# Exploring an antibody interface on an HPr family protein

The surface at issue was a mostly helical face of an HPr family phosphocarrier protein from Schlesneria. It offered a patch of leucines bordered by glutamines, an acidic stretch to one side and a loop near the C-terminus. An antibody Fv covered this face in the starting model.

Target sequence: MSEPTVHRRKVTVVNEQGLHFRPCQLIALAVQQHQSSMIITRGSTRADAKSLLELLALAAEQGTDLELEASGPDAVDVLSEVSELFSRGFQTPNQSH

Starting Fv: VH: EVQLVQSGAEVKKPGASVKVSCKASGYTITSYNMYWVRQAPGQGLEWIGEIRPPFDFTNFNEKFKSRATLTVDTSTSTAYLELSSLRSEDTAVYYCARTGSDSYWGQGTLVTVSS VL: DIQMTQSPSSLSASVGDRVTITCKASQNIRSRLAWFQQKPGKAPKGLIRSASILYSGVPSRFSGSGSGTDFTLTISSLQPEDFATYYCQQNYLFQVTFGQGTKVEIK

Modelled complex:
């Protein structure tokens, strides 16, 4: 039996509209494409990052600080990818300039 | 078992549209992204776009963004690619593929565009 | 756009040879790389995802390595059924790009 290391990272909501439908959808899809699990926390409220509805319930506005917590075989990768989504304000690379 | 079964070959004239179907069985179509990929004769693979039901998330190769439409009918577990304003260079085999922890591909649909 | 460049474009090899194919990304894609095999007239077949994880049913002679920008597919002992065209594919942050392909032929 092995116990996966839990990895944590702080992120900030930088986009003007906050964690509305599209950002939450991008997070959920990104996490679902990995084997690892992720919890996103706002204060005492925790959300399963694979759940669109739980992410929406965070109601995280612009400027809100959140903590990402990932565990599993690809946890470092999924943390990095989701952190990059936050830092880009949830603009995808195919959405040009 | 997971299967992706595509509609049959199509012959179209320039300027027309084509709609290729991809029927999924053996899994819940709303749980995975569906890619669409094409391959012109003698050429490599070219990604067209992806769709993830039930929220109709779509993401396209910019080359096709203005002409391609991706849809899923969840009641029939069938994905569709519609490509409009066809040109001769759209002649290709079109594939659907399920992405994720496993890889499943449809058998391909030849679309021939000729005058 | 993230561009994927495979090397070589083609190679000739004999049964039993060790074959190495490389794929280079124009920017850091972490481990978001897959390898596919395609035989003439057939749909592609997935070999490897996440740079190094074999899909179910793929023989252990196939292996993948790398992260960041440089990735390698290795066939440790080429078999007759391995003569095909191989493609890498990246899917980092909702952008998908295939490499141009590497044709592996009988020497």
């Amino acid at each position: 039996m092995s116990e996966p290391t839990v990895h944590r990272r702080k992120v900030t909501v930088v986009n003007e509209q906050g964690l509305h439908f599209r950002p939450c959808q991008l997070i959920a899809l990104a996490v679902q494409q990995h084997q690892s699990s992720m919890i996103i926390t706002r204060g005492s409220t925790r959300a399963d990052a694979k759940s669109l509805l739980e992410l929406l319930a965070l109601a995280a506005e612009q400027g809100t600080d959140l903590e990402l917590e990932a565990s599993g075989p690809d946890a470092v990768d999924v943390l990095s990818e989701v952190s990059e989504l936050f830092s880009r304000g949830f603009q995808t690379p195919n959405q040009s300039h | 078992e997971v299967q992706l079964v595509q509609s049959g070959a199509e012959v179209k004239k320039p300027g027309a549209s084509v709609k290729v179907s991809c029927k999924a069985s053996g899994y819940t179509i709303t749980s995975y992204n569906m890619y669409w990929v094409r391959q012109a004769p003698g050429q490599g693979l070219e990604w067209i776009g992806e769709i993830r039901p039930p929220f109709d998330f779509t993401n396209f190769n910019e080359k096709f963004k203005s002409r391609a439409t991706l849809t899923v009918d969840t009641s029939t577990s069938t994905a569709y690619l519609e490509l409009s304003s066809l040109r001769s260079e759209d002649t290709a085999v079109y594939y659907c593929a399920r992405t994720g922890s496993d890889s499943y591909w449809g058998q391909g649909t030849l679309v021939t565009v000729s005058s | 756009d993230i561009q994927m460049t495979q090397s070589p474009s083609s190679l000739s090899a004999s049964v039993g040879d060790r074959v190495t194919i490389t794929c280079k990304a124009s920017q850091n894609i972490r481990s978001r790389l897959a390898w596919f095999q395609q035989k003439p007239g057939k749909a592609p077949k997935g070999l490897i995802r996440s740079a190094s994880i074999l899909y179910s049913g793929v023989p252990s002679r196939f292996s993948g390595s790398g992260s960041g920008t440089d990735f390698t597919l290795t066939i440790s002992s080429l078999q007759p059924e391995d003569f095909a065209t191989y493609y890498c594919q990246q899917n980092y942050l909702f952008q998908v790009t295939f490499g141009q392909g590497t044709k592996v032929e009988i020497k």

Structures and outcomes alike were computed, not measured, with each mutation judged by its predicted interface. Every step began from the best design so far, called the template. Antibody residues carry H: or L: for the heavy or light chain and are numbered sequentially along each, while target residues have no prefix.

## Step 1: Leucine in place of L:Arg30

Leucine at this CDR-L1 position came out ahead in the prediction. The arginine had rested against Ser80 alone, whereas leucine lay against Asp77, Ser80 and Glu81. L:Leu93 traded its packing on Glu81 for a backbone hydrogen bond, while the bonds from H:Asn59 to Asn94 and L:Tyr92 to Glu84 disappeared.

Arginine might seem the natural partner for an acidic helix, but it had formed no salt bridge. Leucine probably fitted better against the carbon portions of those side chains. It joined the template.

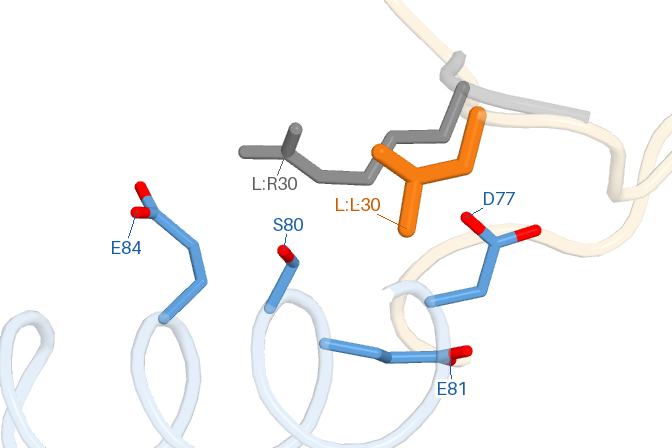
Leucine (orange) in place of L:Arg30 (gray), with target residues Asp77, Ser80, Glu81 and Glu84 in blue. Here and below, any dashes link polar atoms that lie close in one sampled model; the text follows the consensus of the predictions, so the two can differ.

## Step 2: Aspartate in place of L:Gln27

The calculation strongly disfavored this aspartate. The CDR-L1 glutamine had only grazed Arg88, yet the variant could not be placed reliably on the target. So faint a contact did not explain so large a setback, and glutamine stayed.

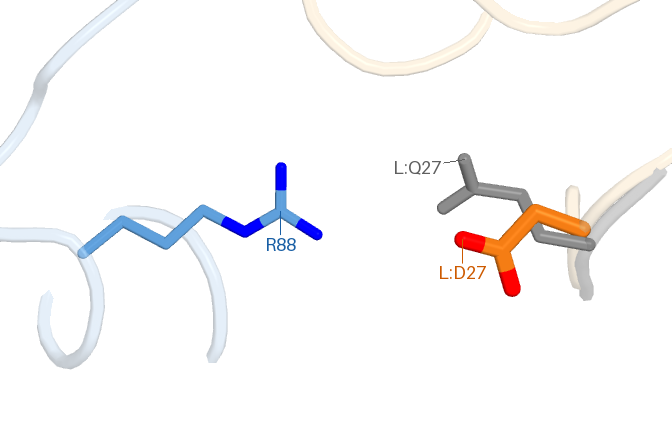
Aspartate in place of L:Gln27 near Arg88, overlaid on the template's pose.

## Step 3: Glycine in place of H:Asp102, serine in place of L:Asn91

Together, glycine and serine were predicted to be helpful, and both were carried forward. The CDR-H3 position had no lasting target contact before or after, and the CDR-L3 serine merely brushed Glu81, as asparagine had. Removing a negative charge may have suited the acidic target surface, but the contacts offered no explanation, and neither mutation was tested alone.

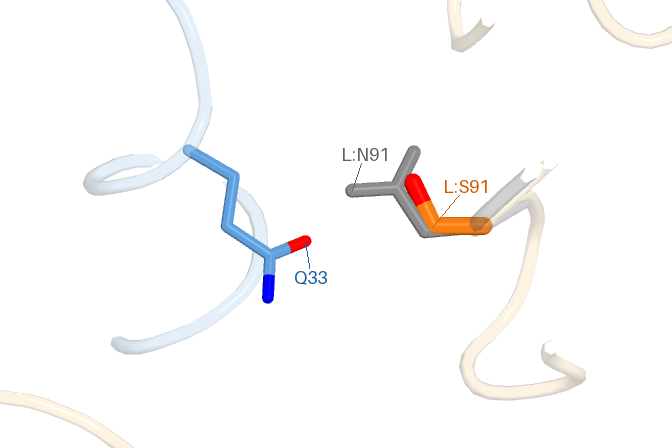
Serine in place of L:Asn91, shown with Gln33.

## Step 4: Tryptophan in place of H:Phe55, methionine in place of H:Phe57

This CDR-H2 pair was far inferior by the score and was dropped. In the template, H:Phe55 leaned on Phe21 and Leu52, with a backbone hydrogen bond to Gln25, while H:Phe57 lay across Arg22, Gln25, Leu26 and Leu29. The variant had no dependable pose. Tryptophan may have been too bulky, or flexible methionine a poor substitute for a flat ring.

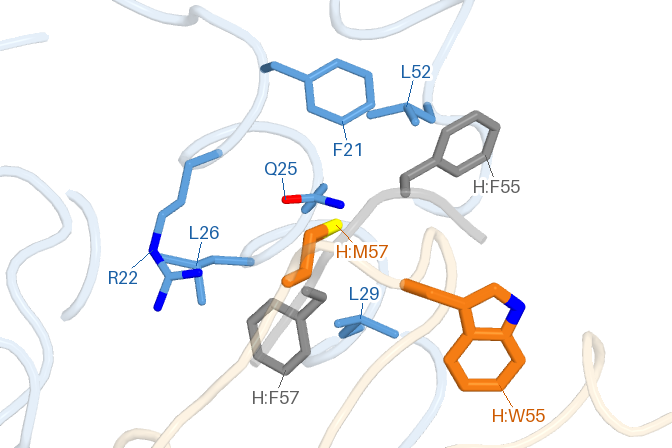
Tryptophan in place of H:Phe55 and methionine in place of H:Phe57, overlaid on the template's pose with Phe21, Arg22, Gln25, Leu26, Leu29 and Leu52.

## Step 5: Tryptophan in place of H:Thr58, threonine in place of L:Arg49

These mutations came out far behind in the prediction, and neither was kept. The backbone of H:Thr58 had hydrogen-bonded to Arg22, but with tryptophan it bonded to Thr92. In the light-chain framework, threonine lost the arginine's slight touch on Gln35.

The whole Fv shifted. L:Ile53 gained contact with Pro73, but H:Arg52 lost its bond to Gln32, and H:Phe55 left Phe21 and Leu52. Unseating CDR-H2 probably cost more than the new contacts returned.

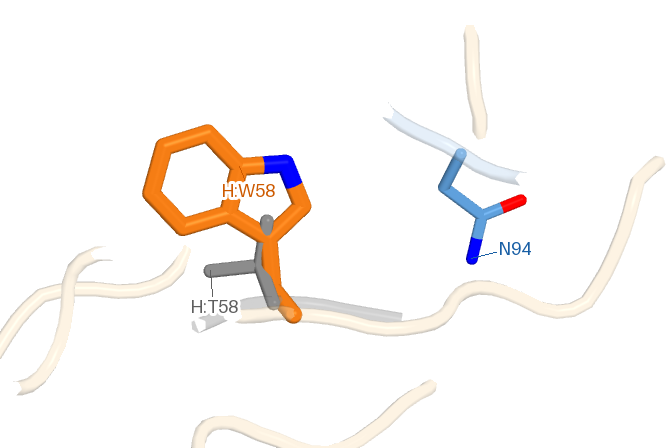
Tryptophan in place of H:Thr58 near Asn94, with the template laid onto the new pose.

## Step 6: Asparagine in place of L:Ser31, tyrosine in place of L:Arg32

The two CDR-L1 mutations were predicted to be very harmful, leaving the template unchanged. L:Ser31 had scarcely reached Asp77, but L:Arg32 had packed against Gln33, hydrogen-bonded to it and formed a salt bridge with Glu81. No convincing complex emerged for the variant, perhaps because neutral tyrosine could not replace that charge pairing.

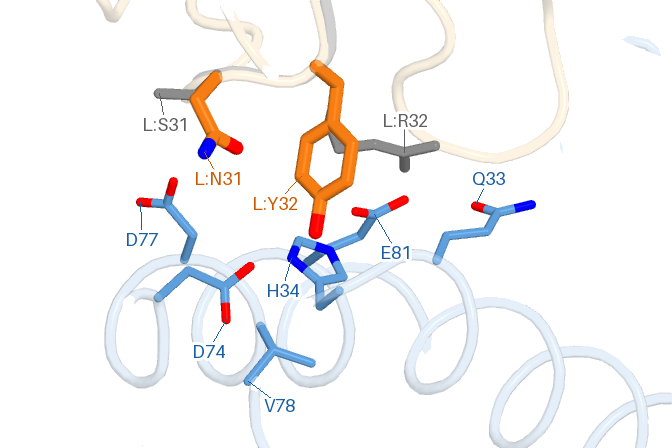
Asparagine in place of L:Ser31 and tyrosine in place of L:Arg32, overlaid on the template's pose near Gln33, Asp77 and Glu81.

## Step 7: Leucine in place of H:Phe55, tyrosine in place of H:Asn59

This combination was heavily disfavored by the calculation and discarded. Its placement on the target was uncertain. Leucine remained hydrophobic but lacked the ring that had met Phe21 and Leu52, while tyrosine added bulk where asparagine had just skimmed Asn94. Either mutation could have been responsible.

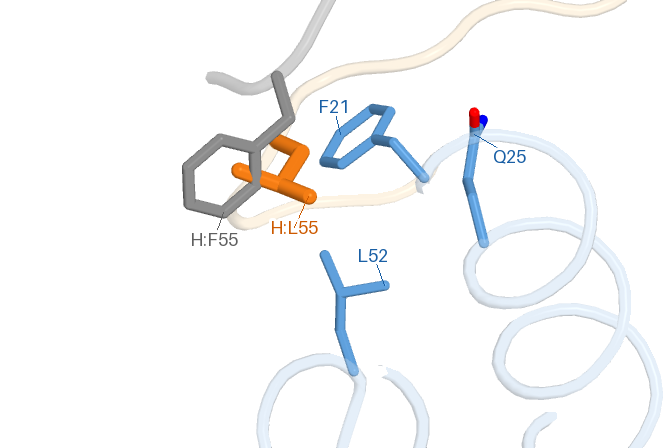
Leucine in place of H:Phe55, with Phe21, Gln25 and Leu52.

## Step 8: Threonine in place of H:Phe57

Threonine alone put the design far behind in the prediction, so phenylalanine stayed. The ring had covered Arg22, Gln25, Leu26 and Leu29, and without it the Fv found no reliable position. A short, polar side chain probably could not cover the leucines or reach along the neighboring arginine and glutamine.

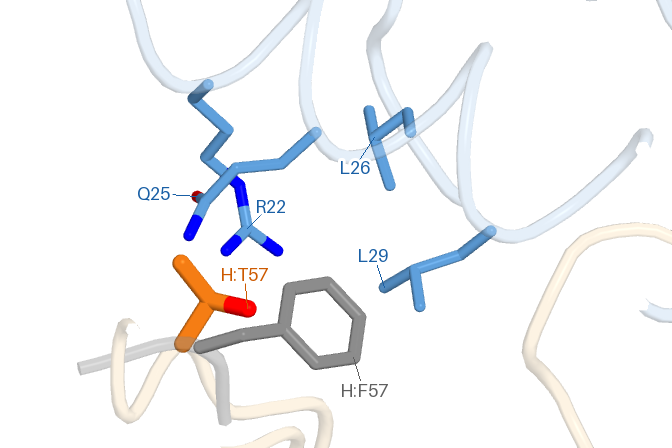
Threonine in place of H:Phe57, overlaid on the template's pose with Arg22, Gln25, Leu26 and Leu29.

## Step 9: Aspartate in place of H:Ser31, serine in place of L:Gln95

By the score, this pair was inferior to the template and was set aside. Neither residue at the CDR-H1 position held a steady contact. In CDR-L3, glutamine had packed against Pro93, which the shorter serine hardly reached.

Around Glu81, L:Leu30 and L:Tyr92 lost their packing, and L:Leu93 exchanged its backbone hydrogen bond for a packing contact. That thinner coverage of the glutamate may explain the decline.

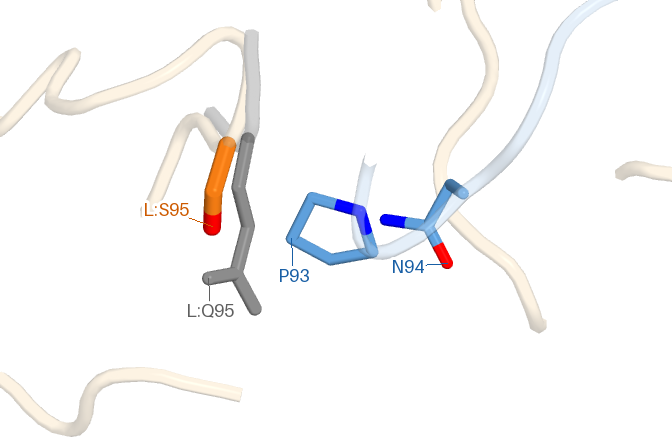
Serine in place of L:Gln95, with Pro93 and Asn94.

## Step 10: Arginine in place of H:Thr58, serine in place of L:Gln95

The calculation disfavored this pairing too, and the template stood. Arginine lost the threonine's backbone bond to Arg22 and only glanced off the target's Gln95 and Ser96, while serine had no steady hold on Pro93.

H:Arg52 swapped its bond to Gln32 for packing on Gln33, H:Phe55 moved from Phe21 onto Gln25 and Ala28, and L:Leu30 left Glu81. The new packing apparently did not make up for the losses.

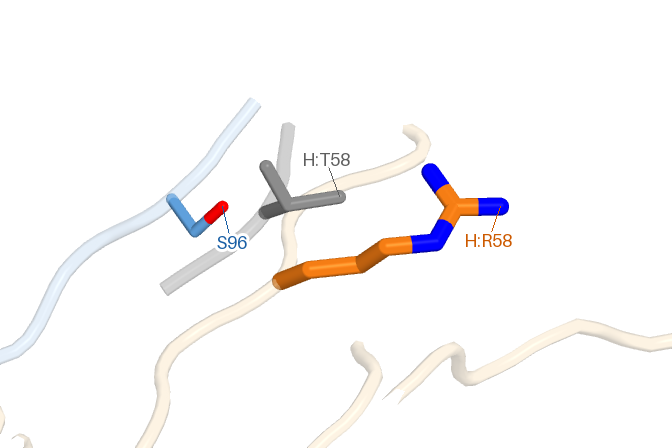
Arginine in place of H:Thr58, with Ser96.

## Step 11: Arginine in place of L:Leu30

Restoring the original arginine was predicted to be very harmful. Contact at this position shrank from Asp77, Ser80 and Glu81 to Ser80 alone, and L:Leu93 lost its backbone bond to Glu81, although L:Tyr92 gained packing and a hydrogen bond with Glu84. This largely mirrored step 1, supporting the idea that leucine helped seat the light chain around Glu81. Leucine remained.

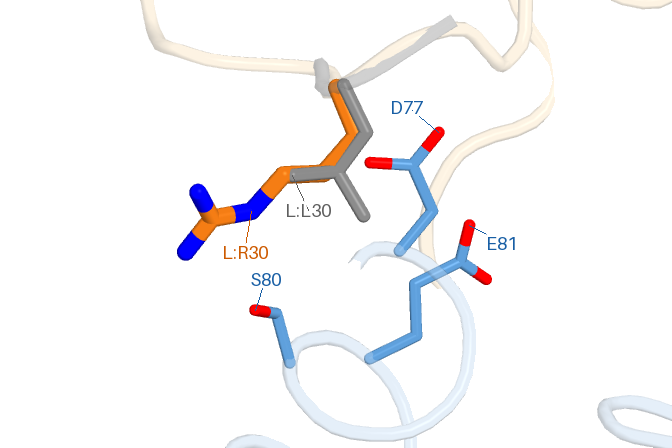
Arginine in place of L:Leu30, with Asp77, Ser80 and Glu81.

## Step 12: Proline in place of L:Ser31, asparagine in place of L:Arg32

Proline with asparagine proved far inferior by the score and was not retained. No trustworthy pose resulted. Asparagine lacked the reach and charge with which arginine had linked Gln33 and Glu81, and proline may also have distorted the loop beside Asp77.

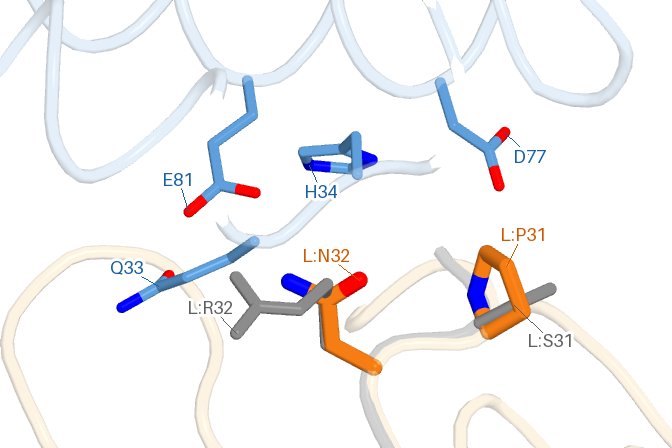
Proline in place of L:Ser31 and asparagine in place of L:Arg32, overlaid on the template's pose with Gln33, His34, Asp77 and Glu81.

## Step 13: Threonine in place of L:Arg32, tyrosine in place of L:Phe94

The prediction left this variant far behind the template, and it was dropped. Its position was unresolved, but both mutations altered well-connected residues. Threonine could not form the salt bridge to Glu81. L:Phe94 had nestled among Leu26, Leu29, Ala30 and Leu85, a nonpolar setting where a tyrosine hydroxyl might be buried without a partner.

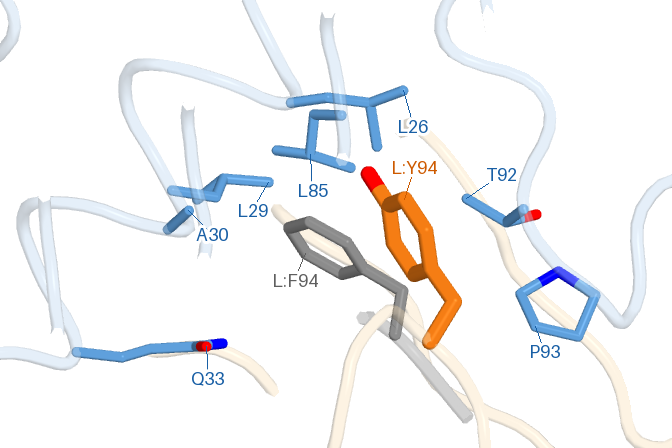
Tyrosine in place of L:Phe94, overlaid on the template's pose near Leu26, Leu29, Ala30 and Leu85.

## Step 14: Methionine in place of H:Phe55, tyrosine in place of L:Arg32

Methionine with tyrosine was strongly disfavored by the calculation, and the template held. The pair removed both the ring against Phe21 and Leu52 and the charge facing Glu81, and no clear docking arrangement remained. Either loss may have mattered.

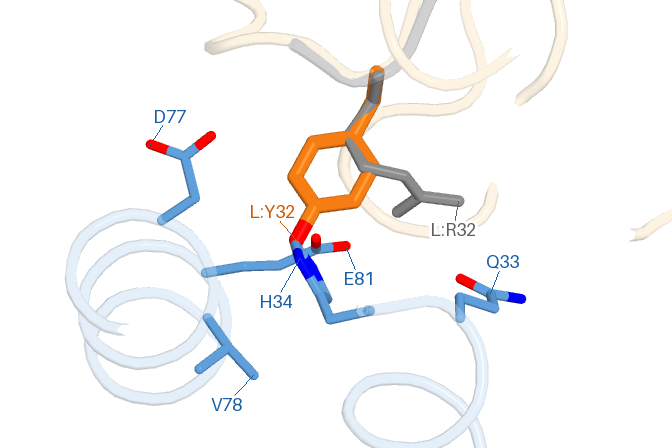
Tyrosine in place of L:Arg32, overlaid on the template's pose near Gln33, His34 and Glu81.

## Step 15: Phenylalanine in place of H:Arg52, serine in place of L:Gln95

This pair was superior by the score, and both mutations entered the template. Phenylalanine kept the arginine's packing on Leu29 without its hydrogen bond to Gln32, and serine this time stayed against Pro93. H:Phe55 left Phe21 and gained Ala28, Leu29 and Gln32.

A cluster of aromatic rings around Leu29 plausibly suited that hydrophobic patch. However, the serine had also appeared in two disfavored pairs and never alone, so the two contributions could not be separated.

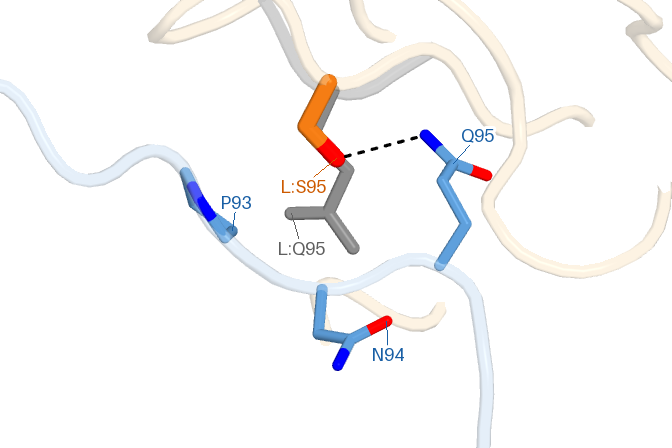
Serine in place of L:Gln95, with the target's Pro93, Asn94 and Gln95.

## The resulting design

The best design came from step 15 and carried H:Phe52, H:Gly102, L:Leu30, L:Ser91 and L:Ser95. It came out far ahead of the start in the prediction, although its interface was modelled with only moderate confidence.

Final Fv: VH: EVQLVQSGAEVKKPGASVKVSCKASGYTITSYNMYWVRQAPGQGLEWIGEIFPPFDFTNFNEKFKSRATLTVDTSTSTAYLELSSLRSEDTAVYYCARTGSGSYWGQGTLVTVSS VL: DIQMTQSPSSLSASVGDRVTITCKASQNILSRLAWFQQKPGKAPKGLIRSASILYSGVPSRFSGSGSGTDFTLTISSLQPEDFATYYCQQSYLFSVTFGQGTKVEIK

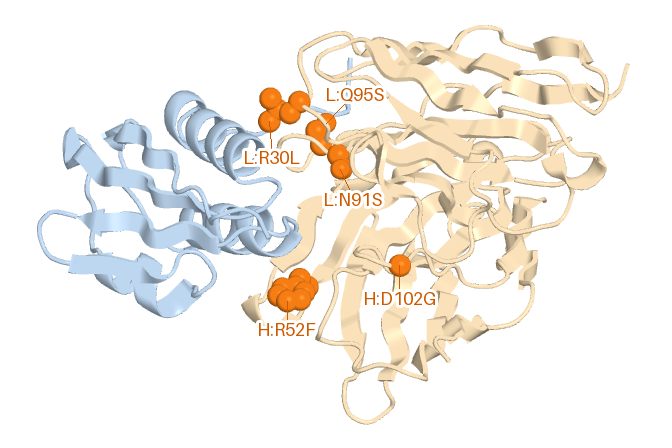
The final complex, with the target in pale blue, the Fv in pale orange and side chains that differ from the start as orange spheres.

## What this target wants from a binder

The predictions favored nonpolar aromatic rings over the leucine patch, with H:Phe52, H:Phe55, H:Phe57 and L:Phe94 all meeting Leu29. The evidence was clearest for H:Phe57, the only one mutated alone. Beside these rings, the backbones of H:Phe55 and H:Asp56 hydrogen-bonded to Gln25, and that of H:Thr58 to Arg22.

On the acidic helix, the value of a positive charge appeared to depend on its placement. L:Arg32 formed a salt bridge with Glu81 and bonded to Gln33, and every variant lacking it fell far behind, though each carried a second mutation. At L:Leu30, nonpolar packing was favored over arginine in both directions of the swap. L:Tyr92 and L:Leu93 completed the cover of Glu81.

The predictions argued against a small polar replacement for H:Phe57, arginine in place of L:Leu30 and aspartate in place of L:Gln27. More tentatively, since the evidence came from pairs, they favored keeping H:Phe55, L:Phe94 and L:Arg32 and avoiding bulky replacements for H:Thr58.